# Mutating an antibody Fv against a Dps-family protein

The target is a DNA-binding ferritin-like protein (Dps family) from Actinomycetes.

Target sequence: MNNLLNRLVGDKKAWKRMEARAAELPADYRTVYSEMKSYMWRFTAGDGMDIVAILRDVLDLFETEAAAGRPVVEVTGTDLAAFCDAWLPEQHDAYRDKLRANLNEVAQKLS

Starting Fv, numbered sequentially along each chain: VH: EVQLLESGGGLVQPGGSLRLSCAASGFTRGFVAMAWVRQAPGKGLEWVSLLYTGSGTAYYADSVKGRFTISRDNSKNTLFLQMNRLRVEDTAVYFCVRYSYRSGRYIVLWGRGTLVTVSS VL: DIQMTQSPSTLSASVGDRVTMTCRASQTVNKYLAWYQQKPGKAPKLLIYQASTLGSGIPSRFSGSGSGTEFTLTISSLQPDDVATYYCQQYLRNYTFGLGTKVEIK

Predicted starting complex, target first:
């Protein structure tokens, strides 16, 4: 469990309810959800409430797919980082796109 | 705002092939599944194919299995449906659909649809 | 596949009437049931998800209830703008649809 997220979440009642839901998931889903929390927190720059909203959405998905009996890797694929990145805010993508554009601009100036 | 735009529909003879495309305008993240849903003239909605975006796992309705292939362009967030060995019964408006969970809400985006007519 | 059965197939009512339509799943779909409204020539629009939660921008005269295998969509006071066909869809597995309920005004 990521204790840093537990400390920073402003709505502790809602967070406790989410953690209780996560504890009821099958073992493979619980493991992936825990790793997603750890991964996504590393990209936060604010109070973490956007990450909490994303994790709530992921939890809704996982409960649905677990009830259907799907193995977690059929939902996320084996590239779990890519799965997580697809949930992160657009400014994460915009930052990467800006870096790519800067590289391409250098090449254009040399041509 | 995200909009979905289908293309590639048209008139084709039985046994022929078509490739449908669905392009998104604007950005959203958190798509969990993408699908093709069809509606024959005067009929209800029929699920055709579903693609989970994470795993890339594809599912097909029995009526199209072995004939239709769903796929995705990795670079442009575009969904495709390759339709082979078309039958008159495949005549329908084909909708592109995206399913996502975002900001505490379930979001379902539909395209405008593209008409496929299979006729001699 | 999970079969979705809707009834009635056609429903006629007067403006202001309370109308109710039903959707039955061949096996439990828990609360993973959506309702869509479709007008002729248009793409469907999400009305209800998780059996009872209103979609964004949907008027409060629409409500949904049920879980497991039995679900209802209610329009508390039918308006002319509500003339449409209504579809239920389970989104637990393969996302199958009911055949629809066409709502008409007398």

Every structure and outcome here is a model's prediction, and none has been tested by experiment.

## Trial 1: heavy S55G/light L92F

The predicted effect of heavy S55G/light L92F on binding is strongly unfavorable. In the starting design, our current lead, heavy S55 in CDR-H2 lies against target E74 and hydrogen-bonds to its backbone, while light L92 in CDR-L3 covers target T64, A67 and A68. Glycine removes the hydroxyl, and phenylalanine may fit that patch poorly. The variant cannot be placed reliably on the target, so both explanations are inferences.

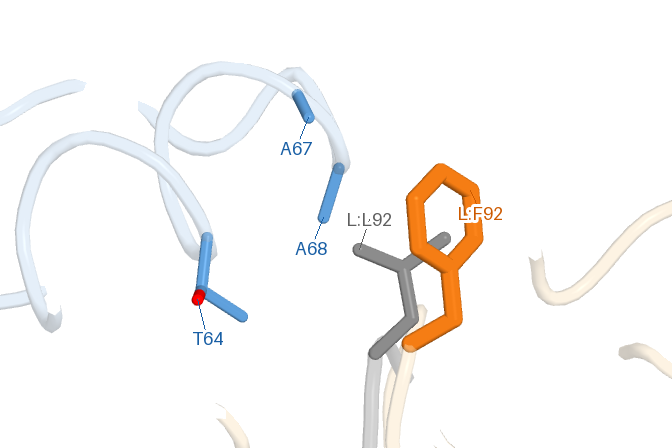
Light L92F beside target T64, A67 and A68, with the old side chain gray, the new one orange and target residues blue. These views use one predicted model apiece and draw its polar contacts as dashes; a bond that most other predictions lack is treated as absent in the text.

## Trial 2: heavy Y52K/light L92M/light N94E

Introduce heavy Y52K/light L92M/light N94E and you get a steep decline in predicted binding. Heavy Y52 packs against target E65 and R70 and hydrogen-bonds to both. Lysine could suit the glutamate but repel the arginine. Methionine makes light 92 more flexible, and light N94 only grazes target R70. No dependable pose emerges to separate these effects.

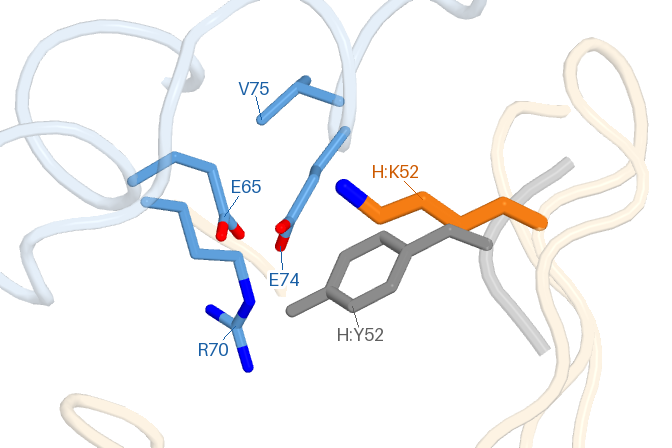
Heavy Y52K, overlaid on the earlier pose, near target E65, R70, E74 and V75.

## Trial 3: heavy Y52N/heavy S55F/light Y95N

If you make heavy Y52N/heavy S55F/light Y95N, predicted binding drops sharply, and the docking becomes uncertain. Asparagine is polar but probably too short to reach both target E65 and R70, and phenylalanine cannot reproduce the serine's hydrogen bond to target E74. Light Y95 has no stable target contact to lose.

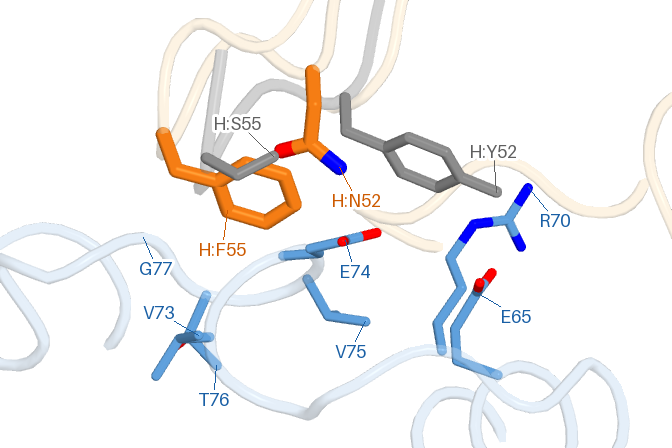
Heavy S55F/Y52N, overlaid on the earlier pose, near target E65, R70 and V73 through G77.

## Trial 4: heavy S55I/Y101F

Modeling suggests that with heavy S55I/Y101F the binder loses much of its affinity. Heavy Y101, in CDR-H3, rests against target D57, D60, L61 and W87. Phenylalanine keeps the ring but drops a hydroxyl that may suit this partly acidic surface, while isoleucine removes the hydroxyl beside target E74. Without a trustworthy structure, either could be responsible.

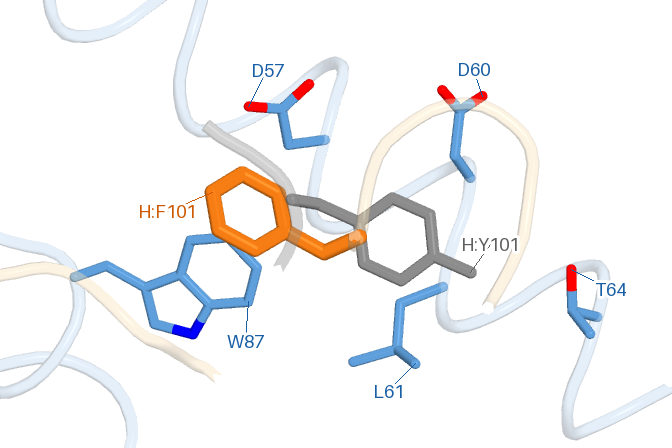
Heavy Y101F among target D57, D60, L61, T64 and W87.

## Trial 5: heavy Y52G/G54S/Y101F

For heavy Y52G/G54S/Y101F, the computed effect is very unfavorable, with no clear binding mode. Glycine at heavy 52 removes the whole side chain that engages target E65 and R70, a plausible cause by itself. Heavy G54 only skims target V75, T76, G77 and F83, and the roles of its serine replacement and of heavy F101 stay unresolved.

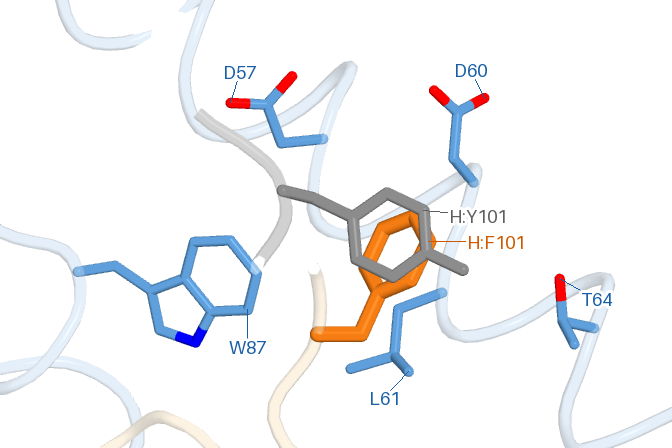
Heavy Y101F, overlaid on the earlier pose, with target D57, D60, L61, T64 and W87.

## Trial 6: heavy S55E/light L92I

Introduce heavy S55E/light L92I and the result is a large predicted decline. Glutamate brings a negative charge to a position touching target E74, which invites repulsion. Isoleucine keeps light 92 hydrophobic but branches closer to the backbone, perhaps altering its fit on target T64, A67 and A68. The modeled complex is too uncertain to check either idea.

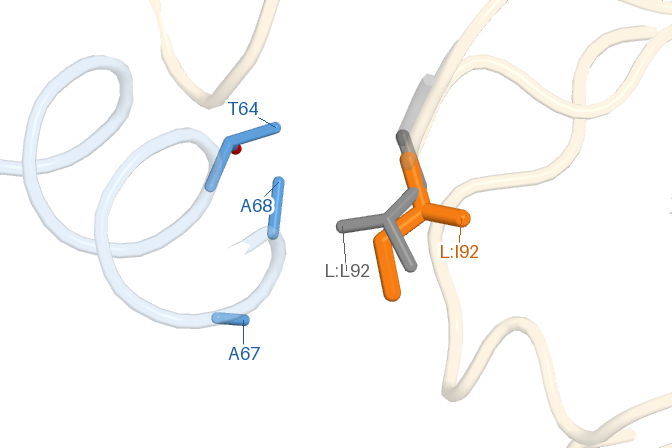
Light L92I, overlaid on the earlier pose, beside target T64, A67 and A68.

## Trial 7: heavy Y52I

If you make heavy Y52I alone, predicted binding falls a long way, and the Fv no longer docks convincingly. Here the loss belongs to one mutation. Isoleucine can pack, but its side chain cannot hydrogen-bond to target E65 or R70. In this design, those charged residues seem to need the polar partner that tyrosine supplies.

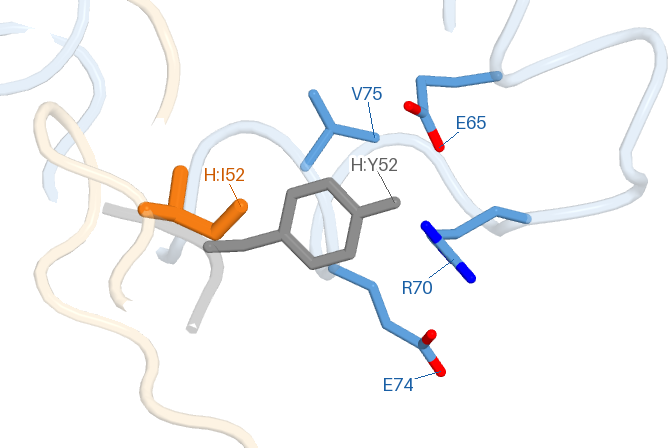
Heavy Y52I near target E65, R70, E74 and V75.

## Trial 8: heavy Y52F/heavy S55T/light Y91W

Modeling suggests that heavy Y52F/heavy S55T/light Y91W costs a great deal of affinity and leaves the pose in doubt. The mutations look conservative, yet phenylalanine lacks the hydroxyl for target E65 and R70. Threonine adds a methyl beside target E74, and tryptophan enlarges light 91, which only brushes target T64. The missing hydroxyl fits trial 7, though it is not isolated here.

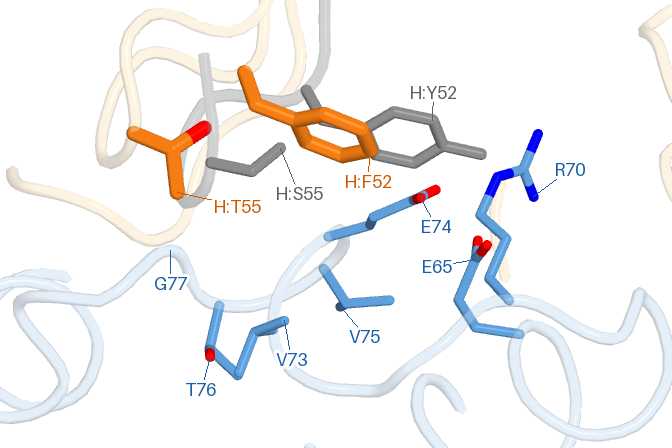
Heavy S55T/Y52F, overlaid on the earlier pose, near target E65, R70 and V73 through G77.

## Trial 9: heavy G54K/Y101D

The expected effect of heavy G54K/Y101D on binding is severely unfavorable. Aspartate replaces the ring at heavy 101 with a negative charge near target D57 and D60. Lysine puts a long, charged chain by the uncharged target V75, T76 and F83. Both look mismatched, but there is no credible pose to confirm it.

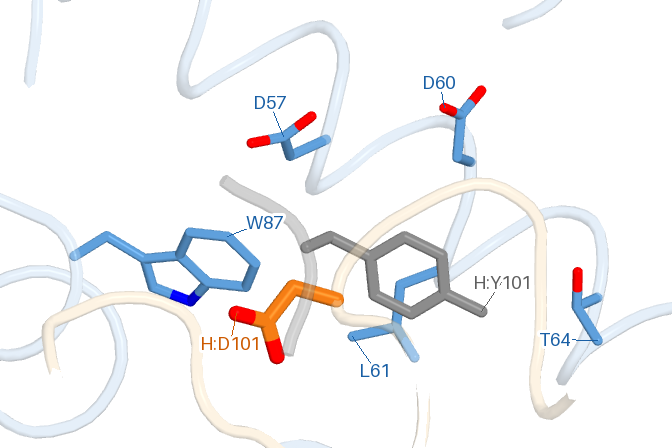
Heavy Y101D among target D57, D60, L61, T64 and W87.

## Trial 10: heavy Y52W/light L92S

Introduce heavy Y52W/light L92S and you get a major decline in modeled binding, with the placement unresolved. Tryptophan is aromatic, but its ring NH only donates hydrogen bonds, whereas a tyrosine hydroxyl can both donate to target E65 and accept from R70. Serine also gives up the leucine's nonpolar cover of target A67 and A68.

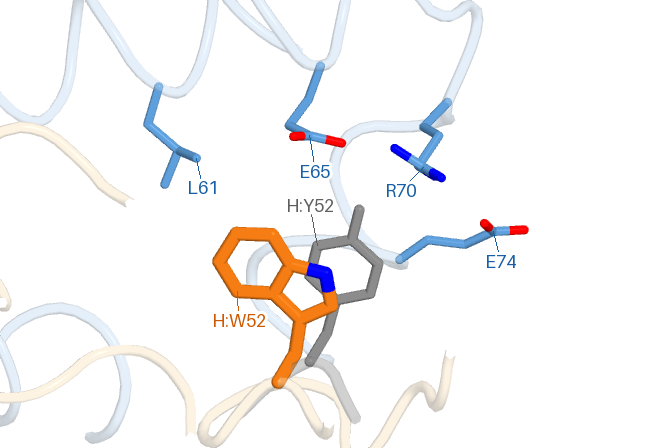
Heavy Y52W near target L61, E65, R70 and E74.

## Trial 11: heavy G30V/heavy S55G/light R93T

If you make heavy G30V/heavy S55G/light R93T, predicted binding goes down, and the pose is again unreliable. Heavy G30, in CDR-H1, shares a backbone hydrogen bond with target A86 that valine might disturb, and heavy 55 loses its hydroxyl. Light R93 packs against target A68 but sits near the like-charged R70. Any relief that threonine brings is evidently not enough.

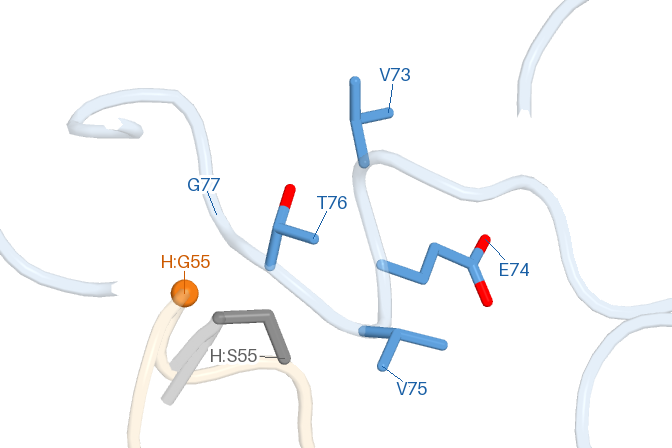
Heavy S55G beside target V73 through G77.

## Trial 12: heavy F27K/Y59W/Y101F

Modeling suggests that with heavy F27K/Y59W/Y101F the binder loses substantial affinity and any well-defined pose. Heavy F27 lies against target E90, where lysine might have formed a salt bridge. Heavy Y59 hydrogen-bonds to target R70, a role tryptophan is poorly equipped for. Heavy Y101F again appears in company, so its own cost is unknown.

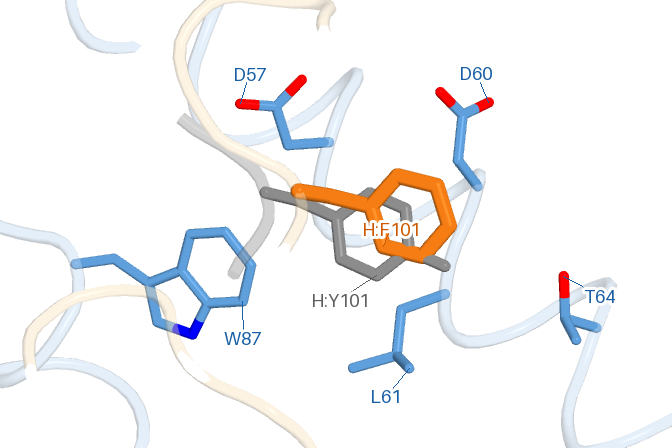
Heavy Y101F with target D57, D60, L61, T64 and W87.

## Trial 13: heavy G54A

The predicted effect of heavy G54A on binding is strongly favorable. Where glycine only skims the target, alanine packs against target T76 and F83. Its methyl group probably fills a small nonpolar gap, and alanine may also stiffen CDR-H2, all while leaving the neighboring hydrogen-bonding side chains intact. This variant becomes the current lead.

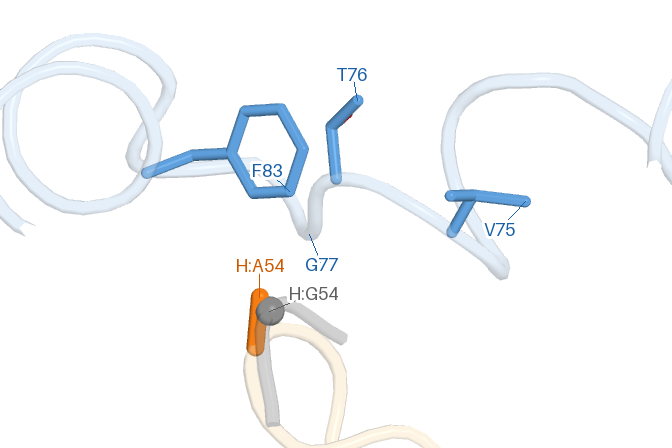
Heavy G54A beside target V75, T76, G77 and F83.

## Trial 14: heavy Y59N/Y101R

Introduce heavy Y59N/Y101R and you get a decline in predicted binding. In the current lead, heavy Y59 packs on target R70 and hydrogen-bonds to both R70 and E74; asparagine keeps only the bond to R70. Heavy Y101 lies on target D57, D60 and L61 and hydrogen-bonds to T64. Arginine might seem suited to those acids, but it merely grazes target W87.

The loop's contacts shift too. Heavy R102 now packs on target D57 and heavy R105 on target T64 and E65, but heavy S103 and G104 lose their backbone bonds to target D57, and light L92 leaves target A68. The tyrosine ring may be what positions CDR-H3. The current lead stays.

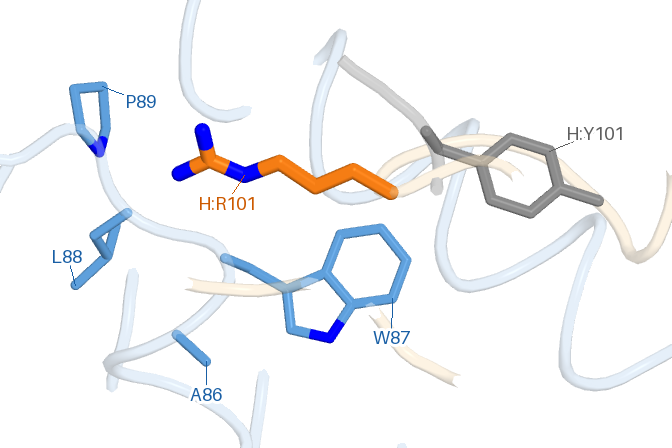
Heavy Y101R, with the old binder overlaid on the new pose, near target A86, W87, L88 and P89.

## Trial 15: heavy A33Y/Y106W

If you make heavy A33Y/Y106W, predicted binding goes up. The direct contacts explain little: heavy 33 goes from no stable contact to a light touch on target L61, and heavy 106 has no lasting contact before or after. Nearby, however, heavy F31 gains packing on target L61, V75 and F83, while heavy V32 leaves target L61 and heavy A54 leaves target T76. The larger residues may reseat CDR-H1 on this hydrophobic patch. Neither can be credited alone, and both carry forward.

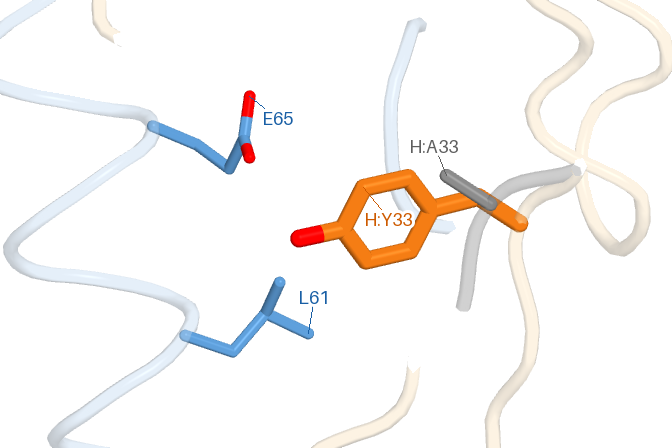
Heavy A33Y near target L61 and E65.

## Trial 16: heavy G30L/F31I/Y52I

Modeling suggests that with heavy G30L/F31I/Y52I the binder gains affinity. Heavy L30 gives up the glycine's backbone bond and only brushes target A86. Heavy I31 keeps target F83 and W87, trading L61 and V75 for A86. Heavy I52 loses the hydrogen bonds to target E65 and R70 but packs on R70, E74 and V75. Heavy T57 also loses a bond to the target E74 backbone, and light R93 its packing on target A68.

Why is heavy Y52I tolerated now, unlike in trial 7? Heavy Y33, absent then, packs on target L61 and E65 and takes over the hydrogen bond to E65. That handover is a plausible explanation, although other residues differ too. All three mutations join the current lead.

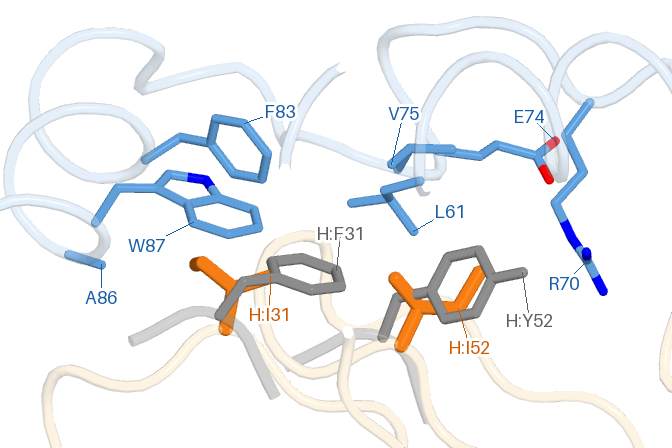
Heavy F31I/Y52I with target L61, R70, E74, V75, F83, A86 and W87.

## Trial 17: light R93Q

The computed effect of light R93Q on binding is essentially nil. Arginine and glutamine both hydrogen-bond to the backbone of target A68, so the positive charge seems dispensable here. The current lead keeps its arginine.

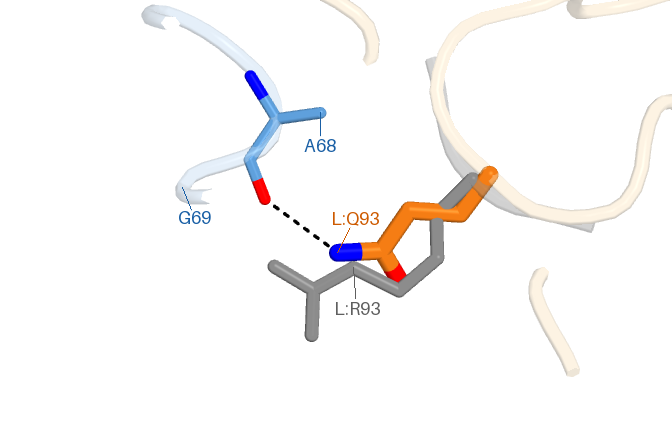
Light R93Q beside target A68 and G69.

## Trial 18: heavy F27I/heavy L30F/light Y32S

Introduce heavy F27I/heavy L30F/light Y32S and the result is weaker predicted binding. Heavy F30 now packs on target A86 and W87, but heavy I31 loses those contacts along with target F83, suggesting that the neighbors compete for one patch. Light S32 loses the tyrosine's packing on target T64 and A67, and heavy I27 loses a faint touch on target E90. Heavy V32 and W106 reach target L61, and heavy Y101 bonds to target D60, without making up the difference. The mutations are dropped.

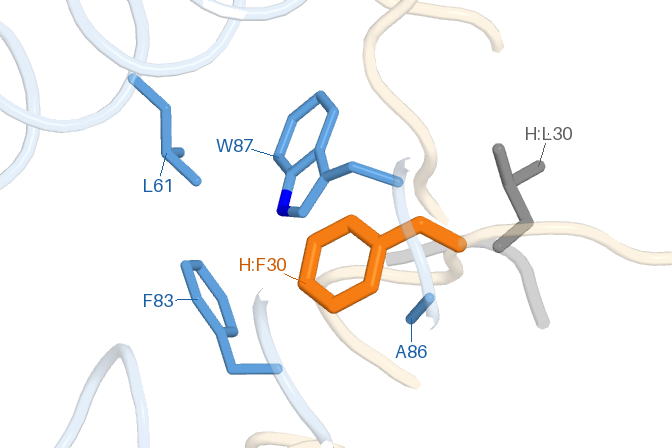
Heavy L30F near target L61, F83, A86 and W87.

## What this target wants from a binder

The best design overall comes from trial 16 and carries heavy G30L/F31I/A33Y/Y52I/G54A/Y106W. It is predicted to bind far better than the start, with a confidently modeled interface.

Final Fv: VH: EVQLLESGGGLVQPGGSLRLSCAASGFTRLIVYMAWVRQAPGKGLEWVSLLITASGTAYYADSVKGRFTISRDNSKNTLFLQMNRLRVEDTAVYFCVRYSYRSGRWIVLWGRGTLVTVSS VL: DIQMTQSPSTLSASVGDRVTMTCRASQTVNKYLAWYQQKPGKAPKLLIYQASTLGSGIPSRFSGSGSGTEFTLTISSLQPDDVATYYCQQYLRNYTFGLGTKVEIK

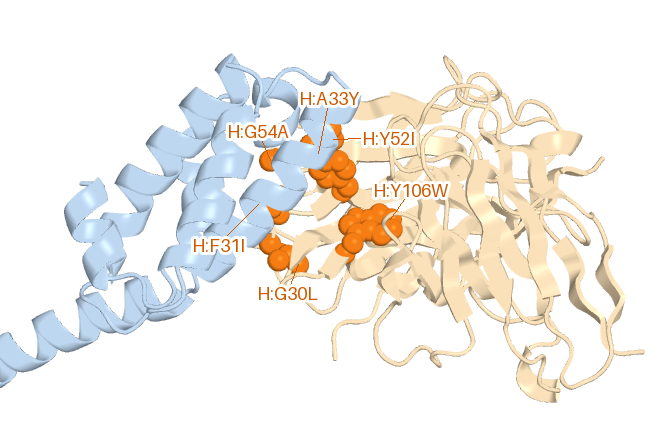
The final complex, with the target pale blue, the binder pale orange and side chains that differ from the start as orange spheres.

The predictions favor well-fitted nonpolar side chains around target F83: alanine at heavy 54 against target T76 and F83, and isoleucine at heavy 31 against target F83, A86 and W87. Heavy G54A is the clearest single gain.

They also favor hydrogen-bond partners for target E65, R70 and E74, supplied by tyrosines at heavy 33 and 59 and serine at heavy 55. Isoleucine at heavy 52 appears acceptable when another residue attends to target E65.

Tyrosine at heavy 101 is favored for covering target D57, D60 and L61 and bonding to T64, while the heavy S103 and G104 backbones hold target D57. Light Y32 and L92 provide packing across target T64, A67 and A68, and light 93 accepts arginine or glutamine. Heavy R29 adds a salt bridge to target D93.

The predictions argue against removing heavy Y52 without a substitute partner for target E65, putting a charge at heavy 101, crowding heavy I31, or replacing heavy S55 or light L92. Apart from the first, these cautions come from combined mutations and are correspondingly less certain.